The binder covers a mixed surface on a DUF2141 domain-containing protein from Chitinophagaceae: strands bearing aromatic side chains, bordered by loops with both hydrophobic and charged residues.

Target sequence: MAMKSLVLIVALFGVNGTLQAQCSIVAKMTNLRNDKGVCRVCLFDRPEAFNEKGGSPLRCVVAPVRDRTAEATFANLAPGTYAVFVFHDANNNERFDTNFLGIPKEGYGASRNNLPFAAAPAYNSNKITIADRTITTLHIRLRNL

Starting design, a helical minibinder of 88 residues: PSEADRRELQSLYRFLKRTGAWARLMRRLRRMARQANRAMFGEEGDEEDEEQAEKDEENPEEEAASEEFVRVASKFTDEQLEEALKGQ

Folding the sequences together gives this model.
């Protein structure tokens, strides 16, 4: 009984191996200012969404903060090109806070740590390409102005 | 922030206003805030007539002053910034 079921499972898995073709991104945020609030982490698969020309992120998650770090996992991704934007929402108000001039008051980061001063990070400077059936780990050091 | 920081901030502000770089800096900062908040919490008006991606800083002196202004200003609270820039 069990051996017949095992053989069937192996055959179906080989035919439908979609679960093994999936990718993951693990984002590890460091250099947080404190342990308050949460990190809000968005994954983008479209350049126009990251560059705010239109569209939405593929997925956003909330990552808890501990020891001035946070971690977010994006599972079940197709192979392809992605970028990550994150900020430390220290007061948990669901907003990326700035002063009245628009200068960030909260820590923020992007997938490849390419953060220009006084300008939004660009998709092309922060994109990563992930291969089939891999786990890609990103080390994102937040900028605290 | 120190008195030196306040004087530097005011000097940079006057330079940026005089050269026209202030308006460009404010547009860039607003775009950064909009990028983060639009992506995570909902849409802002993303007017297609905003050609911010193609407009590079052509003047290195103005770009450096903009970056230094941001760096110095980050040391100030909103109240301190308003007070430092009032009448400038």
């Amino acid at each position: 009984m069990a051996m017949k079921s095992l053989v069937l499972i192996v055959a179906l898995f080989g035919v439908n191996g979609t679960l093994q073709a999936q990718c993951s991104i693990v984002a590890k945020m460091t250099n947080l200012r404190n342990d308050k609030g949460v990190c809000r982490v968005c994954l983008f698969d479209r350049p126009e969404a990251f560059n705010e020309k239109g569209g939405s992120p593929l997925r956003c998650v909330v990552a808890p903060v501990r020891d001035r770090t946070a971690e977010a996992t994006f599972a079940n991704l197709a192979p392809g090109t992605y970028a990550v934007f994150v900020f430390h929402d220290a007061n948990n108000n669901e907003r990326f806070d700035t002063n009245f001039l628009g200068i960030p008051k909260e820590g923020y980061g992007a997938s490849r740590n390419n953060l220009p001063f006084a300008a939004a990070p660009a998709y092309n400077s922060n994109k990563i390409t992930i291969a089939d059936r891999t786990i890609t780990t990103l080390h994102i050091r937040l900028r605290n102005l | 922030p120190s008195e030196a920081d306040r004087r530097e901030l005011q000097s940079l502000y006057r330079f940026l206003k005089r050269t026209g770089a202030w308006a460009r800096l404010m547009r860039r900062l607003r775009r950064m805030a909009r990028q983060a908040n639009r992506a995570m919490f909902g849409e802002e008006g993303d007017e297609e007539d905003e050609e911010q991606a193609e407009k590079d800083e052509e003047n290195p002196e103005e770009e450096a002053a903009s970056e230094e202004f941001v760096r110095v200003a980050s040391k100030f609270t909103d109240e301190q910034l308003e007070e430092a820039l009032k009448g400038q």

Every structure and every effect on binding described here is computed, not measured. Each variant makes its swaps in the binder, on top of the running best.

## Variant 1

Problem: Binder Arg31 forms a salt bridge with target Glu52 and a hydrogen bond to the Asn51 backbone. Binder Leu25 and Arg71 graze target Ala118 and Phe117, respectively. What do L25E, R31P and R71A do?

Solution: They are predicted to impair binding severely, and no reliable pose emerges. Proline cannot supply arginine's polar contacts and probably distorts binder helix 2, though the other swaps may contribute.

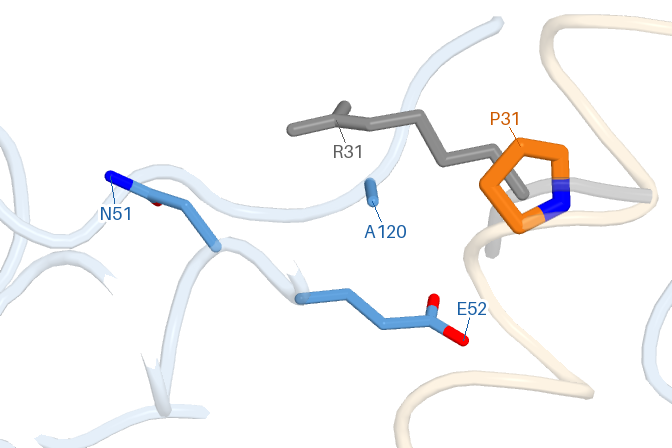
R31P near target Asn51, Glu52 and Ala120, with the old side chain gray, the new one orange and target residues blue. Dashes in these pictures mark polar contacts in a single prediction; the description keeps to bonds found in a majority of the models.

## Variant 2

Problem: Binder Asn37 lies against target Phe96 and hydrogen-bonds to its backbone, while binder Ser74 touches target Leu145. How do N37Y and S74R fare?

Solution: The pair is predicted to impair binding greatly. Arg74 still reaches target Leu145, but Tyr37 finds no stable partner, and binder Phe41 loses target Arg95. The likely cost is losing a short amide suited to bonding with exposed backbone.

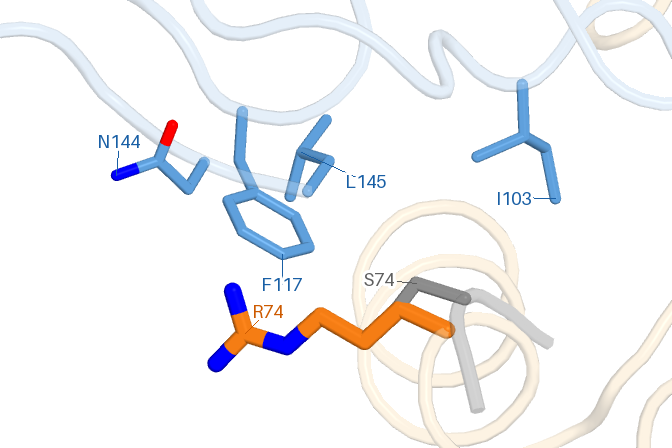
S74R with target Ile103, Phe117, Asn144 and Leu145.

## Variant 3

Problem: What follows from R31K, A33I and E44K? Binder Arg31 engages target Asn51 and Glu52, Ala33 skims target Phe96 and Thr98, and loop residue Glu44 has no lasting contact.

Solution: Predicted binding is impaired. Ile33 rests on target Thr98, and Lys31 stays beside target Glu52 but makes neither the salt bridge nor the backbone bond. Positive charge alone seems not to replace arginine's reach and multiple hydrogen-bond donors.

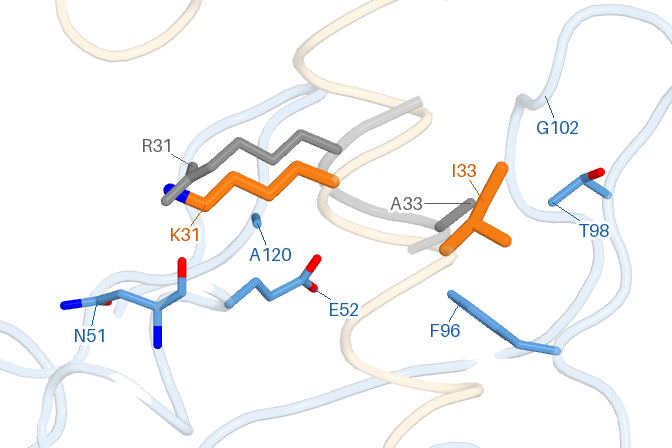
A33I and R31K among target Asn51, Glu52, Phe96 and Thr98.

## Variant 4

Problem: Binder Arg28 hydrogen-bonds to the backbone of target Ala118, and Glu82 in binder helix 5 touches target Phe100. What happens with the aromatic swaps R28F and E82W?

Solution: These are predicted to impair binding. The binder docks differently, with Phe28 against target Phe50, Phe85, Ala120 and Pro121, and Trp82 against target Ile103 and Leu145. The rings may gain hydrophobic partners at the expense of the original fit.

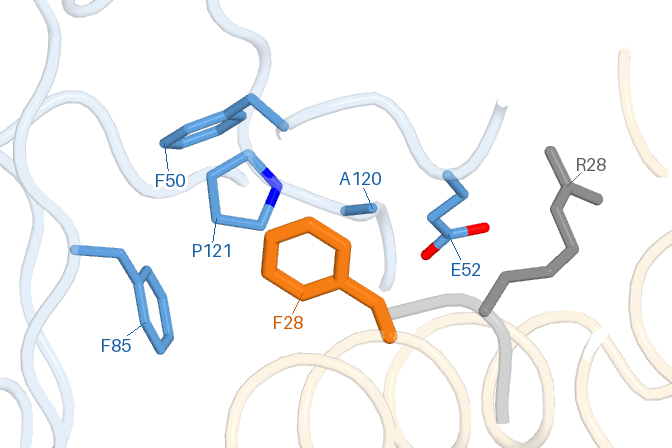
R28F near target Phe50, Phe85, Ala120 and Pro121, with the old binder overlaid on the new pose.

## Variant 5

Problem: In binder helix 4, Phe69 contacts target Leu101, and Val70 brushes target Ile103, Ala118 and Leu145. Binder Asp46 has no regular partner. What is the effect of D46L, F69D and V70K?

Solution: The swaps are predicted to impair binding sharply, leaving the binder's placement uncertain. Two charges facing hydrophobic target residues would probably shed water with little compensation.

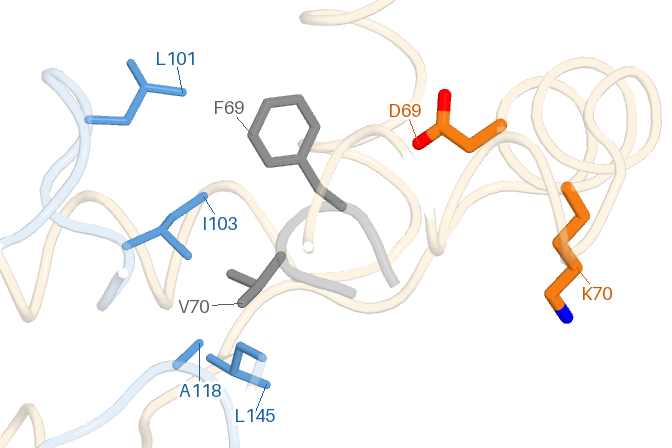
V70K and F69D overlaid on the earlier pose, beside target Leu101, Ile103, Ala118 and Leu145.

## Variant 6

Problem: Binder Asn37 bonds to the backbone of target Phe96, and binder Asp78 sits against target Asn99 and Phe100. Do N37W and D78V suit these sites?

Solution: Together they are predicted to impair binding heavily, with no dependable docking arrangement. Bulky tryptophan is unlikely to reproduce asparagine's bonding geometry, although its effect cannot be separated from valine's.

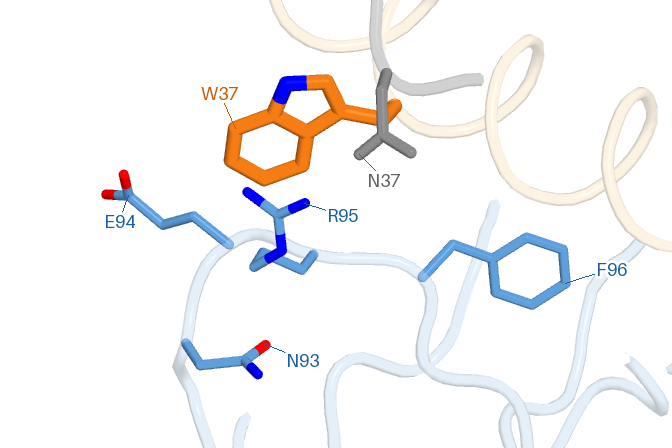
N37W beside target Asn93, Glu94, Arg95 and Phe96.

## Variant 7

Problem: Small binder Ala39 touches target Phe44, while Asp78 meets target Asn99 and Phe100. What comes of A39W and D78H?

Solution: Binding is predicted to stay about the same, and the swaps are not kept. Trp39 adds target Phe50, Phe85, Ala120 and Pro121 and bonds to the Phe50 backbone, while His78 retains only target Phe100. Binder Arg28 and Gln35 lose their hydrogen bonds to the target backbone, so gains and losses may cancel.

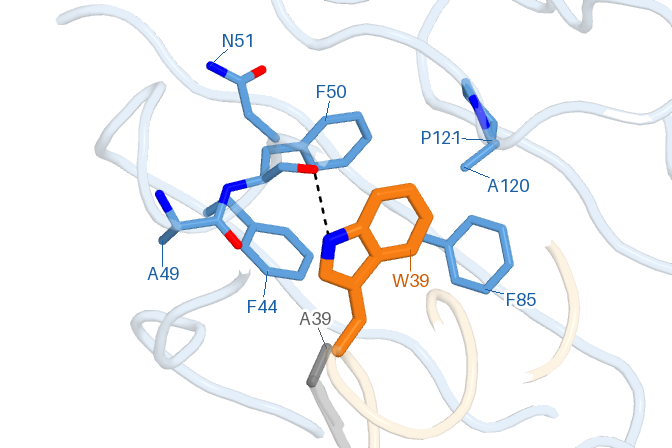
A39W among target Phe44, Phe50, Phe85, Ala120 and Pro121.

## Variant 8

Problem: How does binder helix 5 respond to L81H and L85E? Leu81 leans on target Phe100, and Leu85 only just reaches target Leu101.

Solution: Modelled binding is greatly impaired. His81 leaves target Phe100 and merely grazes Leu101. Binder Glu85 now meets that phenylalanine, while binder Glu82 loses it. Polar side chains probably cover this hydrophobic loop less well than leucines.

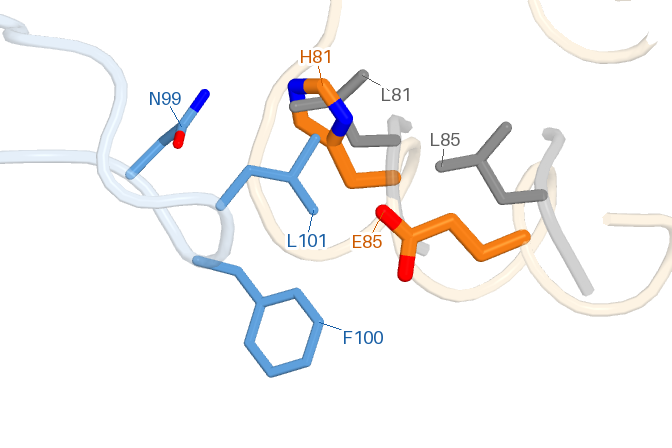
L81H and L85E with target Asn99, Phe100 and Leu101.

## Variant 9

Problem: Binder Phe41 nestles among target Arg40, Phe87, Glu94 and Arg95. Nearby, Asn37 bonds to target Phe96, and Arg38 lightly contacts the region around target Glu52. What do N37M, R38N and F41K bring?

Solution: They are predicted to impair binding drastically, and the pose becomes unreliable. Removing both a backbone bond and an aromatic ring plausibly loosens this end of helix 2, and lysine may also be repelled by the target's arginines.

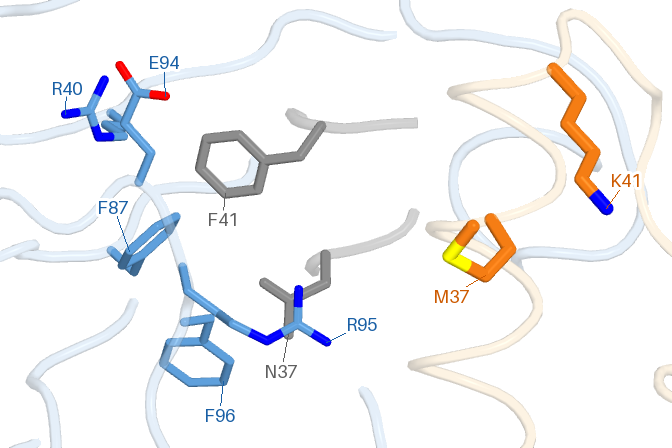
N37M and F41K overlaid on the earlier pose, with target Arg40, Phe87, Glu94, Arg95 and Phe96.

## Variant 10

Problem: Binder Arg28 bonds to target Ala118, Phe69 touches target Leu101, and Val70 skims target Ile103, Ala118 and Leu145. How do the nonpolar swaps R28M, F69V and V70M compare?

Solution: This set is predicted to impair binding strongly, yielding no trustworthy pose. Valine may be too short to stand in for phenylalanine, and methionine lacks arginine's hydrogen-bond donors, but no single cause is isolated.

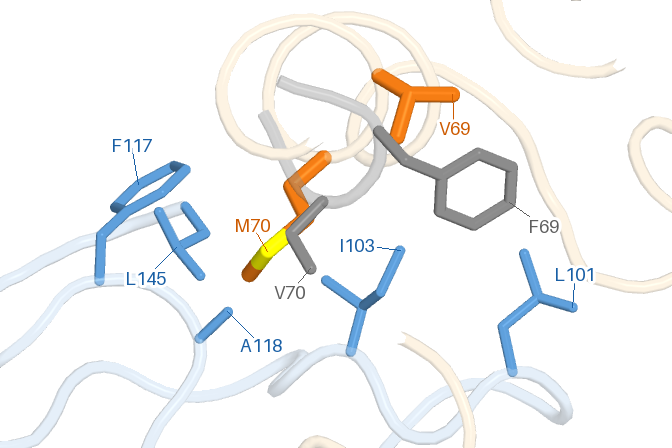
V70M and F69V near target Leu101, Ile103, Phe117, Ala118 and Leu145.

## Variant 11

Problem: Ala36 in binder helix 2 faces target Phe85 and Phe96, while Glu50 in helix 3 makes no persistent contact. What do A36I and E50D change?

Solution: They are predicted to improve binding, and both enter the running best. Ile36 meets the same two rings, plausibly filling the space between them more fully, while Asp50 remains unengaged. Elsewhere, binder Leu25 and Ser66 gain target Phe117, though some contacts lapse, including Arg28's bond to target Ala118. Neither swap is tested alone.

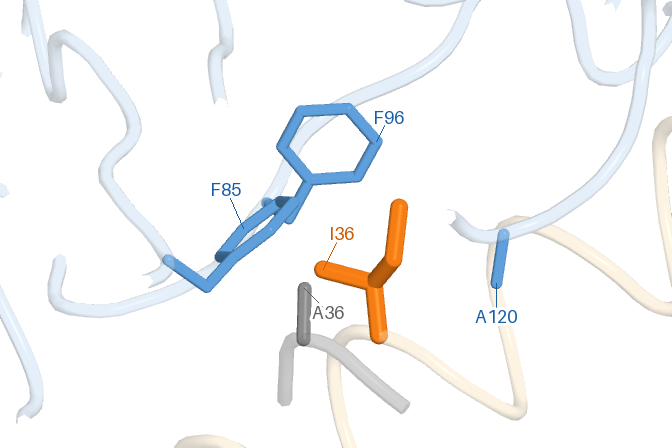
A36I with target Phe85, Phe96 and Ala120.

## Variant 12

Problem: Binder Asn37 both touches target Phe96 and bonds to its backbone, and Ala73 brushes target Ile103. What results from N37L and A73S?

Solution: The pair is predicted to impair binding. Ser73 behaves much like alanine, while Leu37 keeps the contact but not the hydrogen bond. Binder Arg38 also loses its bond to target Glu52, and Phe41 loses target Arg40. Since leucine is close to asparagine in size, the amide itself probably matters.

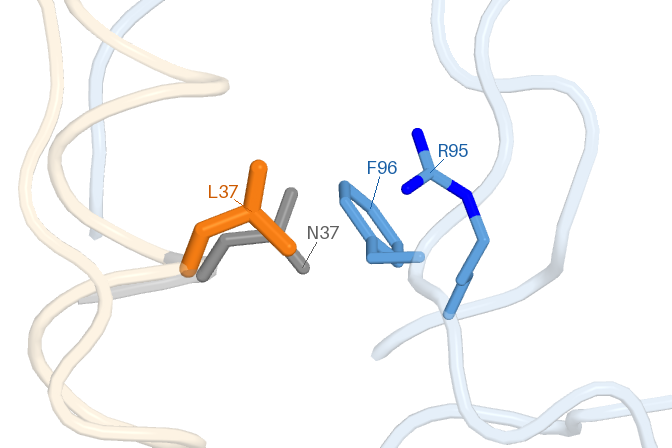
N37L beside target Arg95 and Phe96.

## Variant 13

Problem: Binder Met32 lies among target Pro104, Tyr108, Ala118 and Ala119, Asn37 bonds to target Phe96, and Glu67 meets target Phe117. Where do M32W, N37K and E67L lead?

Solution: Computed binding is impaired. Trp32 adds target Ala120 and a bond to the Ala119 backbone, and Leu67 keeps target Phe117. However, Lys37 disengages, and binder Leu25 and Ser66 lose Phe117. These losses may outweigh the added contacts.

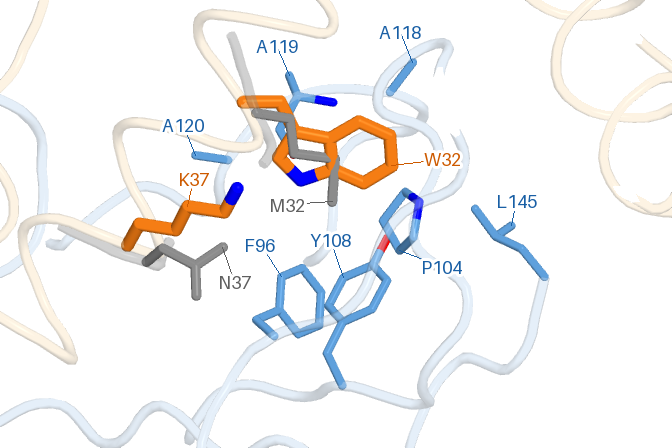
M32W and N37K among target Phe96, Pro104, Tyr108, Ala119 and Ala120.

## Variant 14

Problem: In the running best, Arg28, Asn37 and Arg38 hydrogen-bond to the target backbone at Phe117, Phe96 and Glu52, respectively. What happens with R28F, N37L and R38N?

Solution: The swaps are predicted to impair binding. All three bonds disappear and the binder shifts, carrying Leu37 to target Phe87, Glu94 and Arg95 and leaving Asn38 without a partner. Phe28 occupies the same hydrophobic patch as in variant 4, suggesting that this ring pulls the helix out of register.

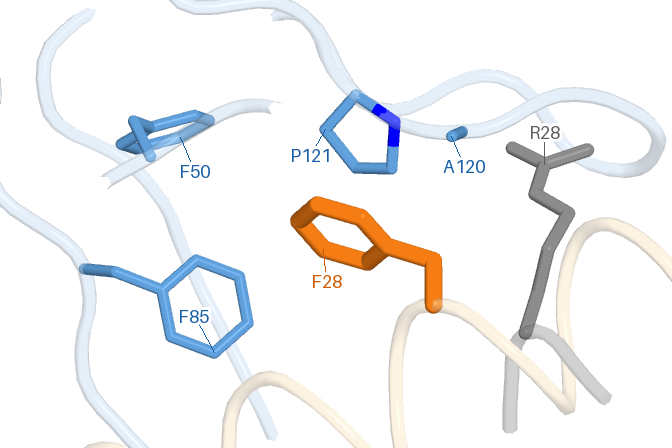
R28F near target Phe50, Phe85, Ala120 and Pro121, with the old binder overlaid on the new pose.

## Variant 15

Problem: Binder Phe69 rests on target Leu101, and Asp78 on target Asn99 and Phe100. What do F69Y and D78L do?

Solution: They are predicted to impair binding by a wide margin. Tyr69 leaves target Leu101 and only skims Ile103, while Leu78 trades target Phe100 for Lys105. Binder Trp22 also loses Leu101. The hold on this loop appears to loosen, perhaps partly because tyrosine's hydroxyl fits poorly in nonpolar surroundings.

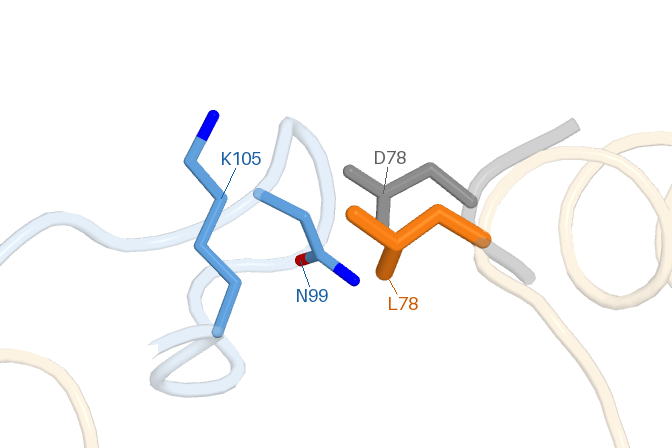
D78L beside target Asn99 and Lys105, with the old binder overlaid on the new pose.

## Variant 16

Problem: Binder Arg38 bonds to the backbone of target Glu52, loop residue Glu58 has no settled contact, and Glu82 touches target Phe100. How do R38H, E58L and E82K fare?

Solution: The trio is predicted to improve binding and joins the running best. Leu58 reaches target Phe117, Lys82 keeps target Phe100, and His38 only grazes target Glu52. Added hydrophobic cover on Phe117 may outweigh the lost bond, though the altered charge could also help.

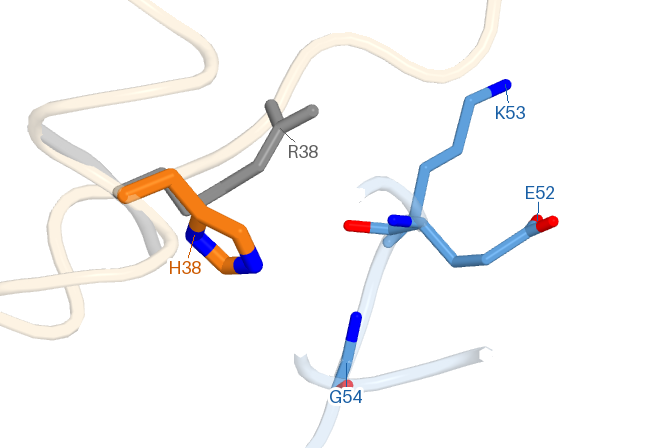
R38H near target Glu52, Lys53 and Gly54.

## Variant 17

Problem: Binder Leu29 contacts target Gly102 and Ala118, Arg30 bonds to the backbone of target Phe100, and Lys82 lies against that same residue. What is the effect of L29S, R30F and K82Y?

Solution: These are predicted to impair binding. Ser29 loses target Ala118, Phe30 exchanges the hydrogen bond for contact with target Leu101 and Gly102, and Tyr82 stays on target Phe100. The new rings probably fail to repay the lost bond and leucine's packing.

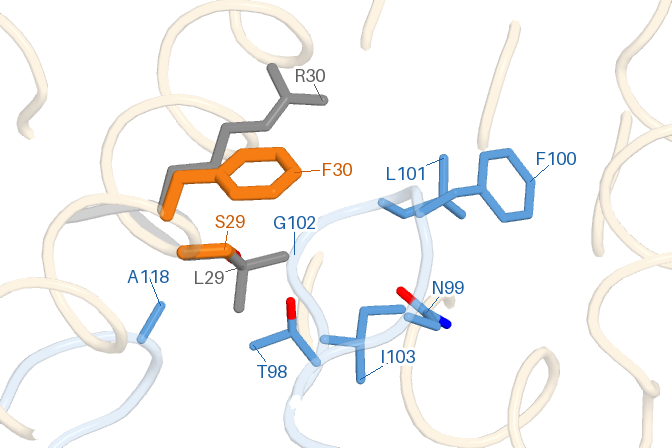
L29S and R30F with target Phe100, Leu101, Gly102 and Ala118.

## The resulting design

Variant 16 is the best overall. It carries A36I, R38H, E50D, E58L and E82K, which together are predicted to improve binding greatly over the start.

Its sequence: PSEADRRELQSLYRFLKRTGAWARLMRRLRRMARQINHAMFGEEGDEEDDEQAEKDELNPEEEAASEEFVRVASKFTDEQLKEALKGQ

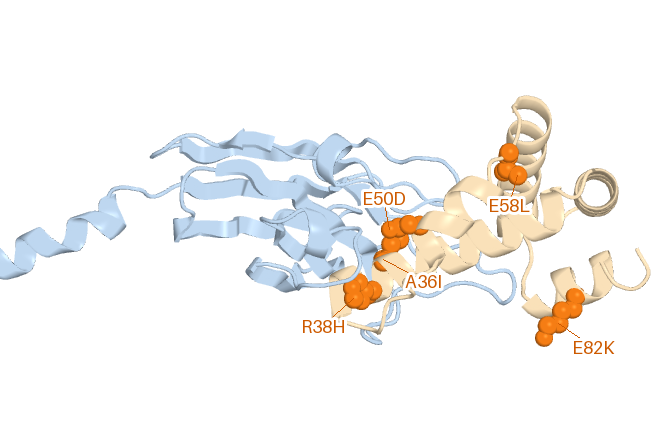
The whole complex, with the target pale blue, the binder pale orange and side chains that differ from the start as orange spheres.

## What this target wants

The predictions favor a binder whose helix 2 supplies most of the interface. Its hydrophobic side chains include Leu29 and Met32 near target Ala118, Ile36 against target Phe85 and Phe96, and Met40 and Phe41 around target Phe87. Polar groups complement them by bonding to the target backbone: binder Arg28, Arg30 and especially Asn37, whose replacement always accompanies weaker predicted binding.

Two target loops appear to want nonpolar cover. Binder Trp22, Met26, Phe69 and Leu81 surround target Phe100 and Leu101, while binder Leu25, Leu58 and Val70 meet target Phe117.

The predictions disfavor proline within helix 2, phenylalanine at binder position 28, replacing Phe69, and polar swaps at binder positions 29, 41, 70 and 81. Extra bulk, as at binder positions 32 and 39, can add contacts without a net predicted gain. Because every variant combines swaps, these preferences remain inferences.